The target was an N-acetyltransferase from a Trueperaceae bacterium.

Target sequence: MSRASSSSEPEVKHNPAQQRFEIVLEEGTAVLVYMKVGDTLIFHHTEVPEALEGKGLASLLAKTGLDFVRENHITAGALCPFVKGYVEKHPEYQDLIKLRH

Starting nanobody, numbered sequentially along its chain: QVQLVESGGRLVQTGGSLRLSCAASGDTSNIYLIGWFRQAPGKEREFVAAIIVRNGSPYYADSVAGRFTISRDNAKNTVALQMNSLKPEDTAIYYCAAVVLISGVGPKEYWGQGTQVTVSS

A model of the two together, with the target as the first chain:
């Protein structure tokens, strides 16, 4: 994904050493944190700094994390409230989810 | 620093029941998530059940839903896993794990050393 224009989505970086997807901006860092358990990424914490709220960053993190799970032929757990809600609105990811409430 | 100690693992027959307990000690005030994971011989570790501490919401793997129940007792530093209708496939080392939010650092995982559950056919 190119970030050539001001209307482009920010870059999501996958930081496997810290088990998170992150968007690093001058105003702060938004993160989606997971715990890798076997072939499953358990998404348990989403955090967007207050200064960065309202910019769709949590949705971009969720999409990127779930696309990664699909592309790598593994599964996901949606324990954090944001990812759970995202999957409810985007049923194309439901086949990846191995956890239920 | 959080320390987690599992107990209650033993040999049971298929169809039987077993209750595991996990005691958390140390700096437990910021535990965000606590739950159970398991690893069978020759397999990778897998999620079993967890509670989001703030609101008590439980989550279960599809393979155990309807058979296992996770709960926190009134002490709030102990989490239990009630396992009913046990199958040989449930044989594994069961680990307690917690995610702690550390101010200025972010979330950190702590793991217990595990307790063995064996379900005989």
């Amino acid at each position: 994904m190119s970030r050539a224009s001001s209307s482009s989505e920010p870059e999501v970086k996958h930081n496997p050493a810290q088990q998170r997807f992150e968007i690093v901006l001058e105003e702060g860092t938004a993160v989606l944190v997971y715990m890798k358990v076997g072939d499953t990424l358990i998404f348990h914490h989403t955090e967007v700094p207050e200064a960065l709220e309202g910019k769709g960053l949590a949705s971009l993190l969720a999409k990127t994390g779930l696309d990664f799970v699909r592309e790598n032929h593994i599964t996901a757990g949606a324990l954090c409230p944001f990812v759970k809600g995202y999957v409810e609105k985007h049923p194309e990811y439901q086949d990846l989810i191995k956890l239920r409430h | 620093q959080v320390q987690l100690v599992e107990s209650g693992g033993r040999l049971v027959q298929t169809g039987g029941s077993l209750r595991l307990s996990c005691a958390a000690s140390g700096d437990t005030s910021n535990i965000y998530l606590i739950g159970w994971f398991r690893q069978a011989p020759g397999k990778e570790r897998e999620f079993v059940a967890a509670i989001i501490v703030r609101n008590g919401s439980p989550y279960y793997a599809d393979s155990v839903a309807g058979r296992f129940t996770i709960s926190r007792d009134n002490a709030k530093n102990t989490v239990a896993l009630q396992m009913n209708s046990l199958k040989p496939e449930d044989t594994a080392i069961y680990y307690c794990a917690a995610v702690v939010l550390i101010s200025g650092v972010g979330p950190k995982e702590y793991w217990g050393q595990g307790t063995q559950v064996t379900v005989s056919s």

The structures and binding effects described here all come from computation, and none were measured.

## Trial 1: L33N

The binder's L33, in CDR1, rested against the target's H44. With L33N, predicted engagement of the target waned. The variant had no reliable pose, so its contacts were unclear, but a polar amide probably made a poor stand-in for leucine's hydrophobic surface.

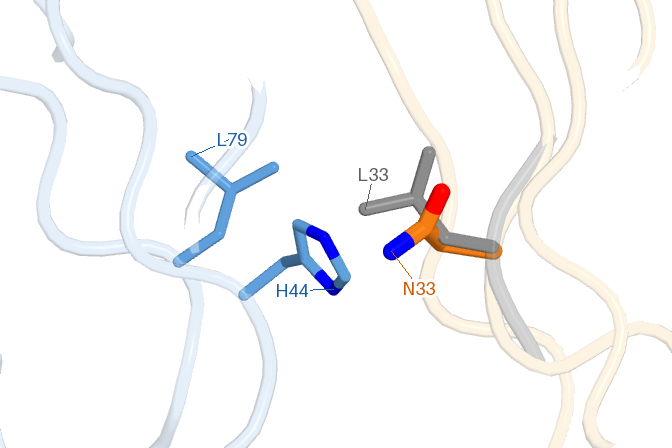
L33N laid onto the earlier pose near target H44 and L79, with the old side chain gray, the new one orange and target residues blue. Each close-up shows one of several predicted models, with close polar atoms joined by dashes; some don't hold up in repeat predictions, and the text doesn't count them.

## Trial 2: P107I+E109R

In CDR3, P107 touched target V33, while E109 hydrogen-bonded to target Q19 and lay against M35. The predicted verdict on P107I+E109R was roughly neutral. Isoleucine kept the V33 contact, and arginine touched Q19 and M35 and bonded to the backbone of target Y34. Binder V105 also reached target R20 and V31. These extra contacts brought no clear benefit, and the starting design stayed.

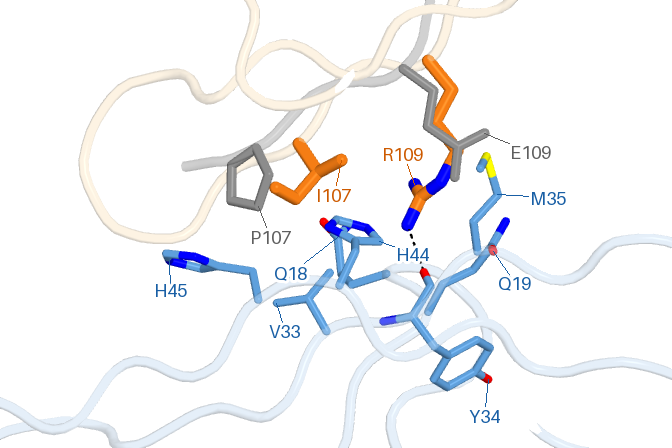
P107I+E109R with target Q19, V33, Y34 and M35.

## Trial 3: S57K

S57, in CDR2, only grazed target H101. Modelled affinity for S57K declined from the running best. No dependable pose emerged, and so faint an original contact did not explain the loss.

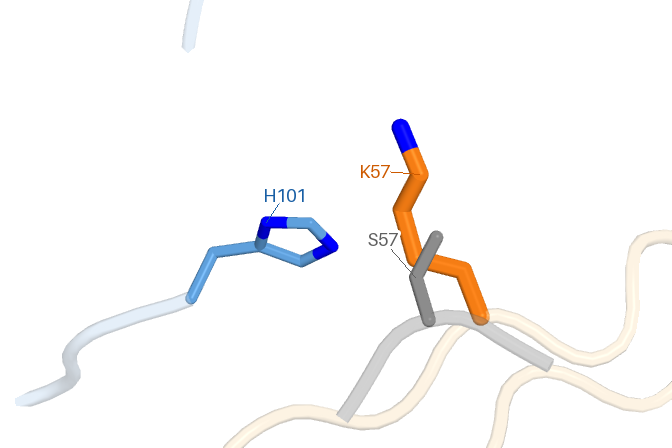
S57K beside target H101.

## Trial 4: E109N

E109N replaced the glutamate that touched target Q19 and M35 with a shorter, neutral amide. Binding was expected to increase, and this became the running best. Asparagine kept the M35 contact but gave up the Q19 hydrogen bond. A small, uncharged group may have cost less to strip of water beside the methionine.

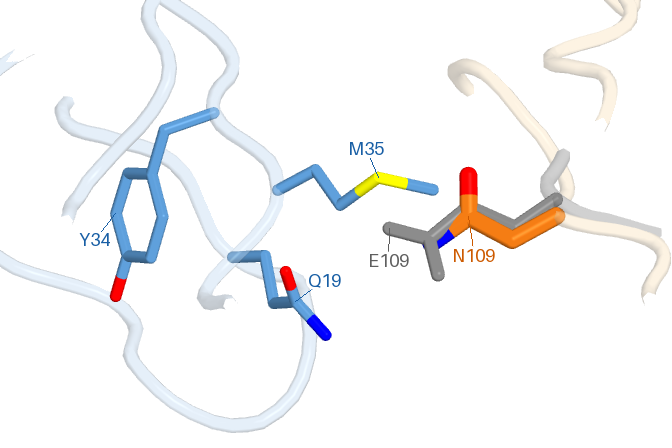
E109N with target Q19, Y34 and M35.

## Trial 5: Y32R+G104P

Y32, in CDR1, hydrogen-bonded to the backbone of target H44 and leaned on H44 and H45. G104, in CDR3, had no consistent partner. With Y32R+G104P, predicted engagement intensified, and both substitutions were carried forward. Arginine kept the H44 interactions but lost H45, while P104 made a backbone hydrogen bond to target R20. Proline may have steadied the loop, though this trial could not divide the credit.

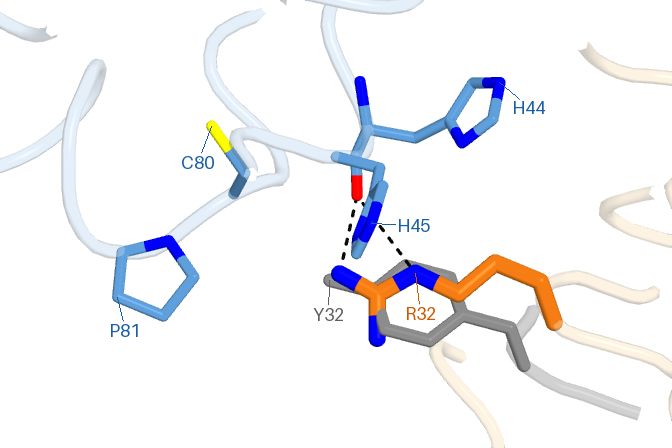
Y32R with target H44, H45, C80 and P81.

## Trial 6: L33F+L101Q

Binder L33 and CDR3's L101 lay against target H44 and H45, respectively. The computed verdict on L33F+L101Q was a large loss. Phenylalanine reached target M35 and L79 as well as H44, but glutamine hardly met H45. Binder R32 picked up H45 and lost its bond to the H44 backbone, while binder F37 gained target I42. Crowding by the ring, the missing leucine at 101, or both could have been responsible.

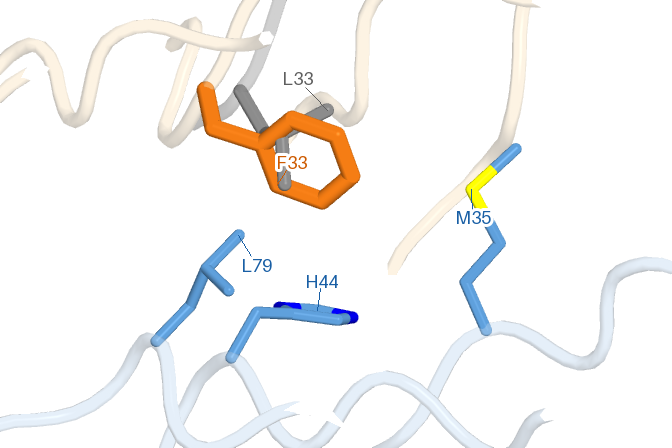
L33F with target M35, H44 and L79.

## Trial 7: L101N

L101N changed only the leucine that touched target H45. Predicted affinity fell below the running best. Asparagine made no lasting target contact, and although binder R32 now touched H45, that apparently could not replace a hydrophobic side chain against the histidine ring.

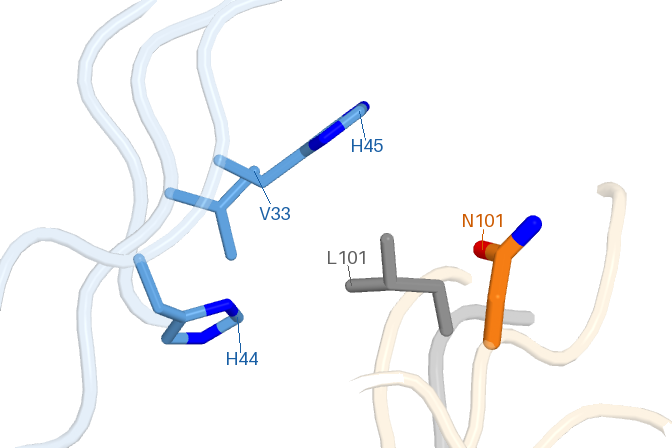
L101N with target V33, H44 and H45.

## Trial 8: R32Y

R32Y restored tyrosine where arginine had touched target H44 and bonded to its backbone. Binding was expected to decrease. Tyrosine kept both interactions and regained H45, so the contacts did not explain the drop. With P104 present in both designs, the comparison did show that arginine was favored over tyrosine here.

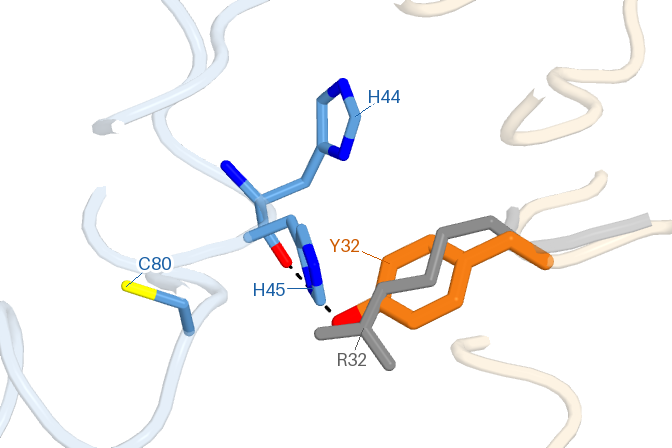
R32Y with target H44, H45 and C80.

## Trial 9: P107Y

P107Y put a large aromatic side chain in place of the proline on target V33. Modelled engagement persisted about unchanged, and proline stayed. Tyrosine touched V33, H44 and H45 and hydrogen-bonded to H45, while binder V99 and V105 gained target H44 and V31. However, binder R32 and P104 lost their hydrogen bonds, and L101 left H45. The gains and losses plausibly cancelled.

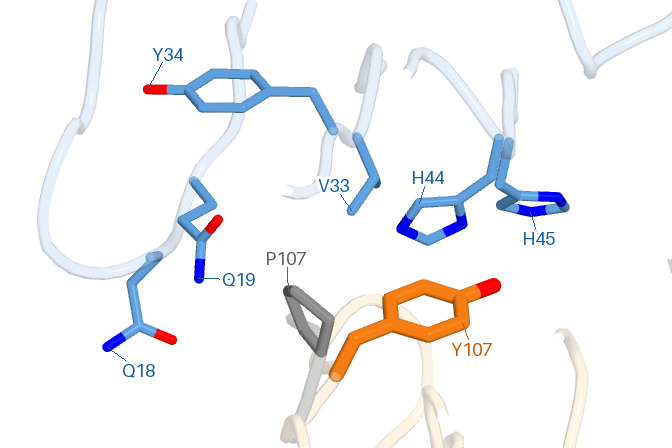
P107Y with target V33, H44 and H45.

## Trial 10: R54S+P58R

In CDR2, R54 had no stable target contact, and P58 only brushed target R100 and H101. The predicted verdict on R54S+P58R was about neutral, and neither was kept. Both new residues remained peripheral. Elsewhere, binder E44 no longer sat near the like-charged target D39, but P104 lost its bond to R20, perhaps offsetting that relief.

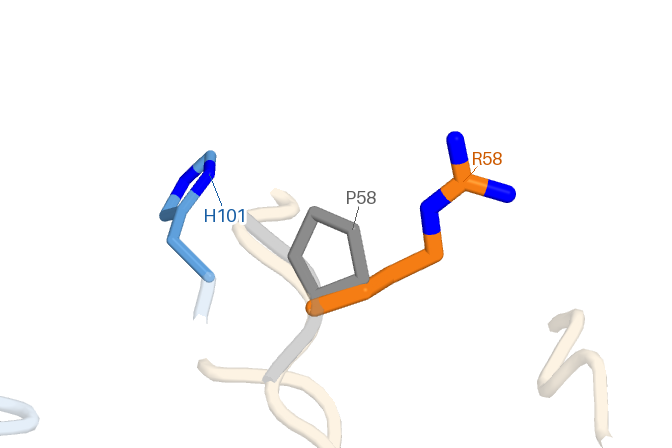
P58R beside target H101.

## Trial 11: R32H

R32H put a compact ring in place of the arginine that touched target H44 and bonded to its backbone. Computed affinity improved, making this the running best. Histidine kept the backbone bond, added a second hydrogen bond to H44 and touched both H44 and H45. It seemed to combine the ring contacts of tyrosine with polar atoms better placed for this site.

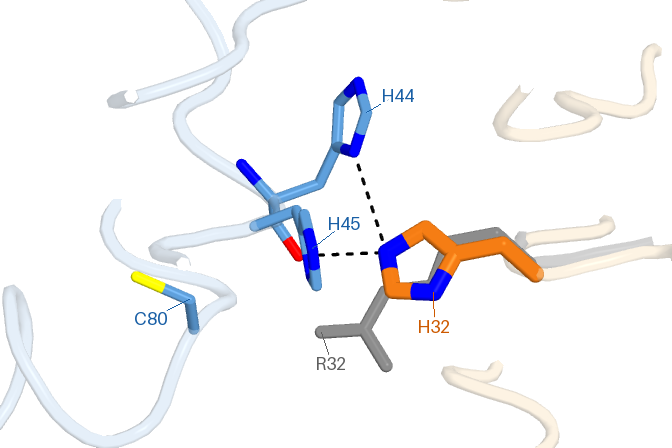
R32H with target H44, H45 and C80.

## Trial 12: L33N

L33N again replaced the leucine on target H44, now with H32 next door. Binding was expected to decrease sharply. Once more the pose was uncertain, suggesting that the extra hydrogen bond at binder position 32 could not make up for losing its hydrophobic neighbor.

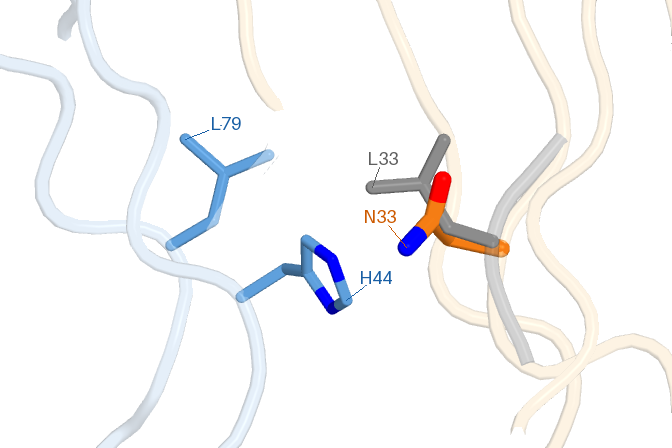
L33N laid onto the earlier pose near target H44 and L79.

## Trial 13: P104D

P104D replaced the proline whose backbone bonded to target R20. Predicted engagement stayed about the same, so proline was retained. The backbone of aspartate bonded to target Q18 instead. This position may have served mainly through its main chain, without strictly needing proline's rigidity.

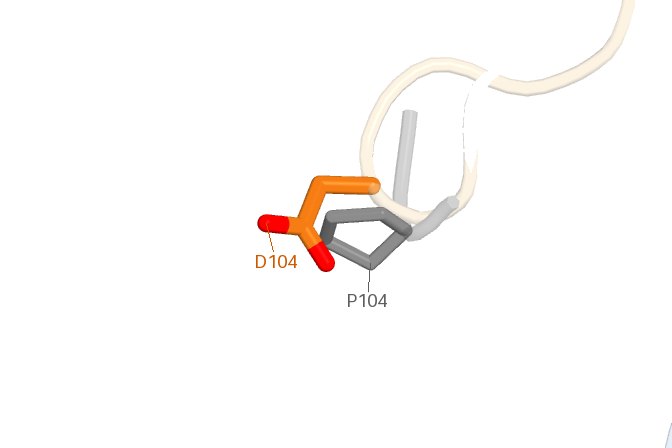
P104D, with no target residue close enough to be drawn.

## Trial 14: A97S+P104G

A97, at the base of CDR3, was in marginal contact with target M35, and P104 bonded to target R20. The modelled verdict on A97S+P104G was a loss. Serine remained marginal, while glycine lost the hydrogen bond and only skimmed R20. A floppier loop was a plausible cause, but the new hydroxyl at 97 could also have contributed.

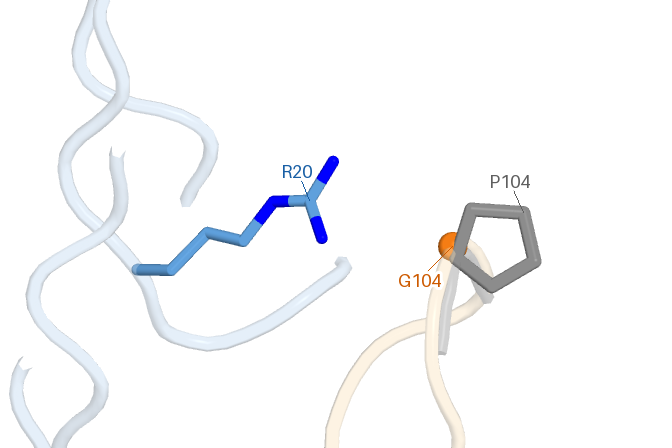
P104G beside target R20.

## Trial 15: N109G

By this point, binder N109 only lightly touched target Q19 and M35. With N109G, predicted affinity declined from the running best. Glycine held no steady contact with the target. Either those light contacts mattered or removing the side chain loosened CDR3.

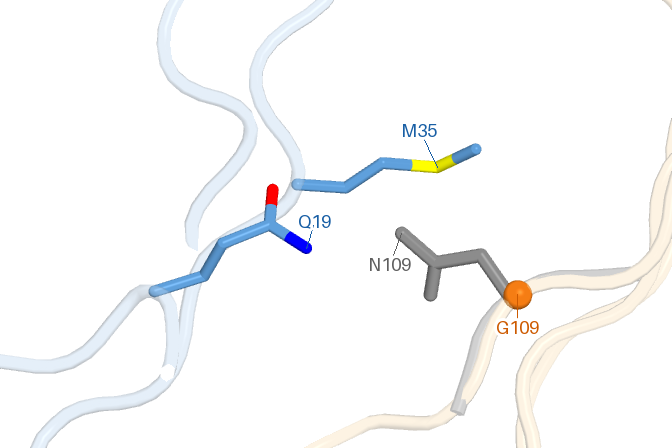
N109G with target Q19 and M35.

## Trial 16: L33E

L33E put a carboxylate in place of the leucine against target H44. Binding was expected to fall far below the running best. As with asparagine, no trustworthy pose was found. Burying a charge at a site suited to leucine was probably costly.

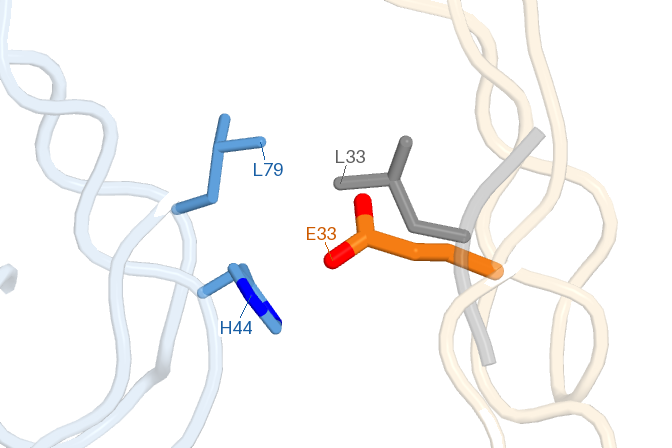
L33E near target H44 and L79.

## Trial 17: A50R

A50, in CDR2, made no regular contact with the target. With A50R, predicted engagement waned greatly. Arginine reached target H44, but the binder sat in a different pose. The original arrangement probably had no room for a long, charged side chain there.

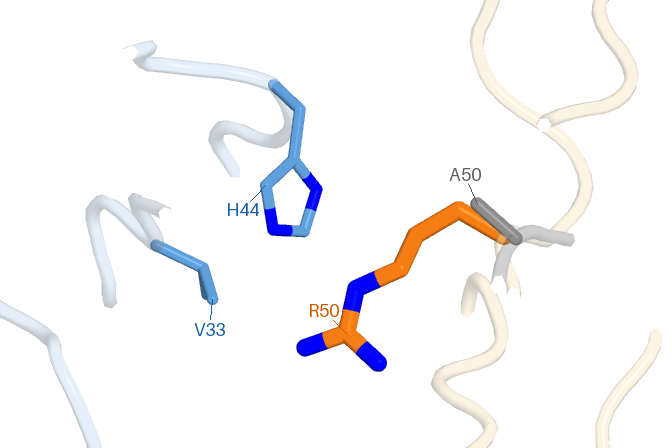
A50R with target V33 and H44, the old binder laid onto the new pose.

## What the target favored

The best design overall came from trial 11 and carried Y32H+G104P+E109N. It was predicted to bind far better than the start, with a confidently modelled interface.

Final sequence: QVQLVESGGRLVQTGGSLRLSCAASGDTSNIHLIGWFRQAPGKEREFVAAIIVRNGSPYYADSVAGRFTISRDNAKNTVALQMNSLKPEDTAIYYCAAVVLISPVGPKNYWGQGTQVTVSS

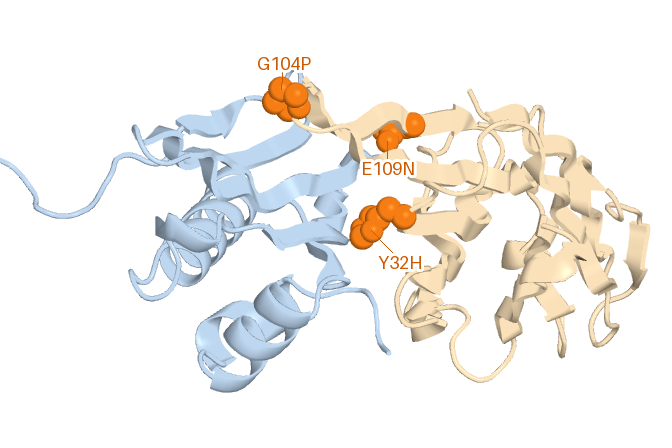
The final complex, with the target pale blue, the binder pale orange and the side chains that differ from the start as orange spheres.

The predictions favored a close fit around the target's strand residues H44 and H45. That meant histidine at binder position 32, ahead of arginine and then tyrosine, with leucines at 33 and 101. In CDR3, they favored a small neutral amide at 109, near target M35, and backbone hydrogen bonding from 104 to target R20 or Q18, with proline and aspartate about equal. Position 107 tolerated larger side chains on target V33 without benefiting.

The rest of the modelled interface was never varied. Binder F37 and W111 covered target M35, F37 and R45 met V37, and F47 lay on I42, L79 and L99, with binder I52 and Y59 also on L79. Beside these largely hydrophobic contacts, binder Y60 and D62 paired backbones with target R100 and K98, and D62 formed a salt bridge with R100.

The predictions argued against polar or charged replacements for the two leucines, arginine at 50, lysine at 57 and glycine at 109. Phenylalanine at 33 and glycine at 104 were also suspect, though each was tried only alongside another substitution. Extra contacts alone were a poor guide, especially when they displaced existing hydrogen bonds.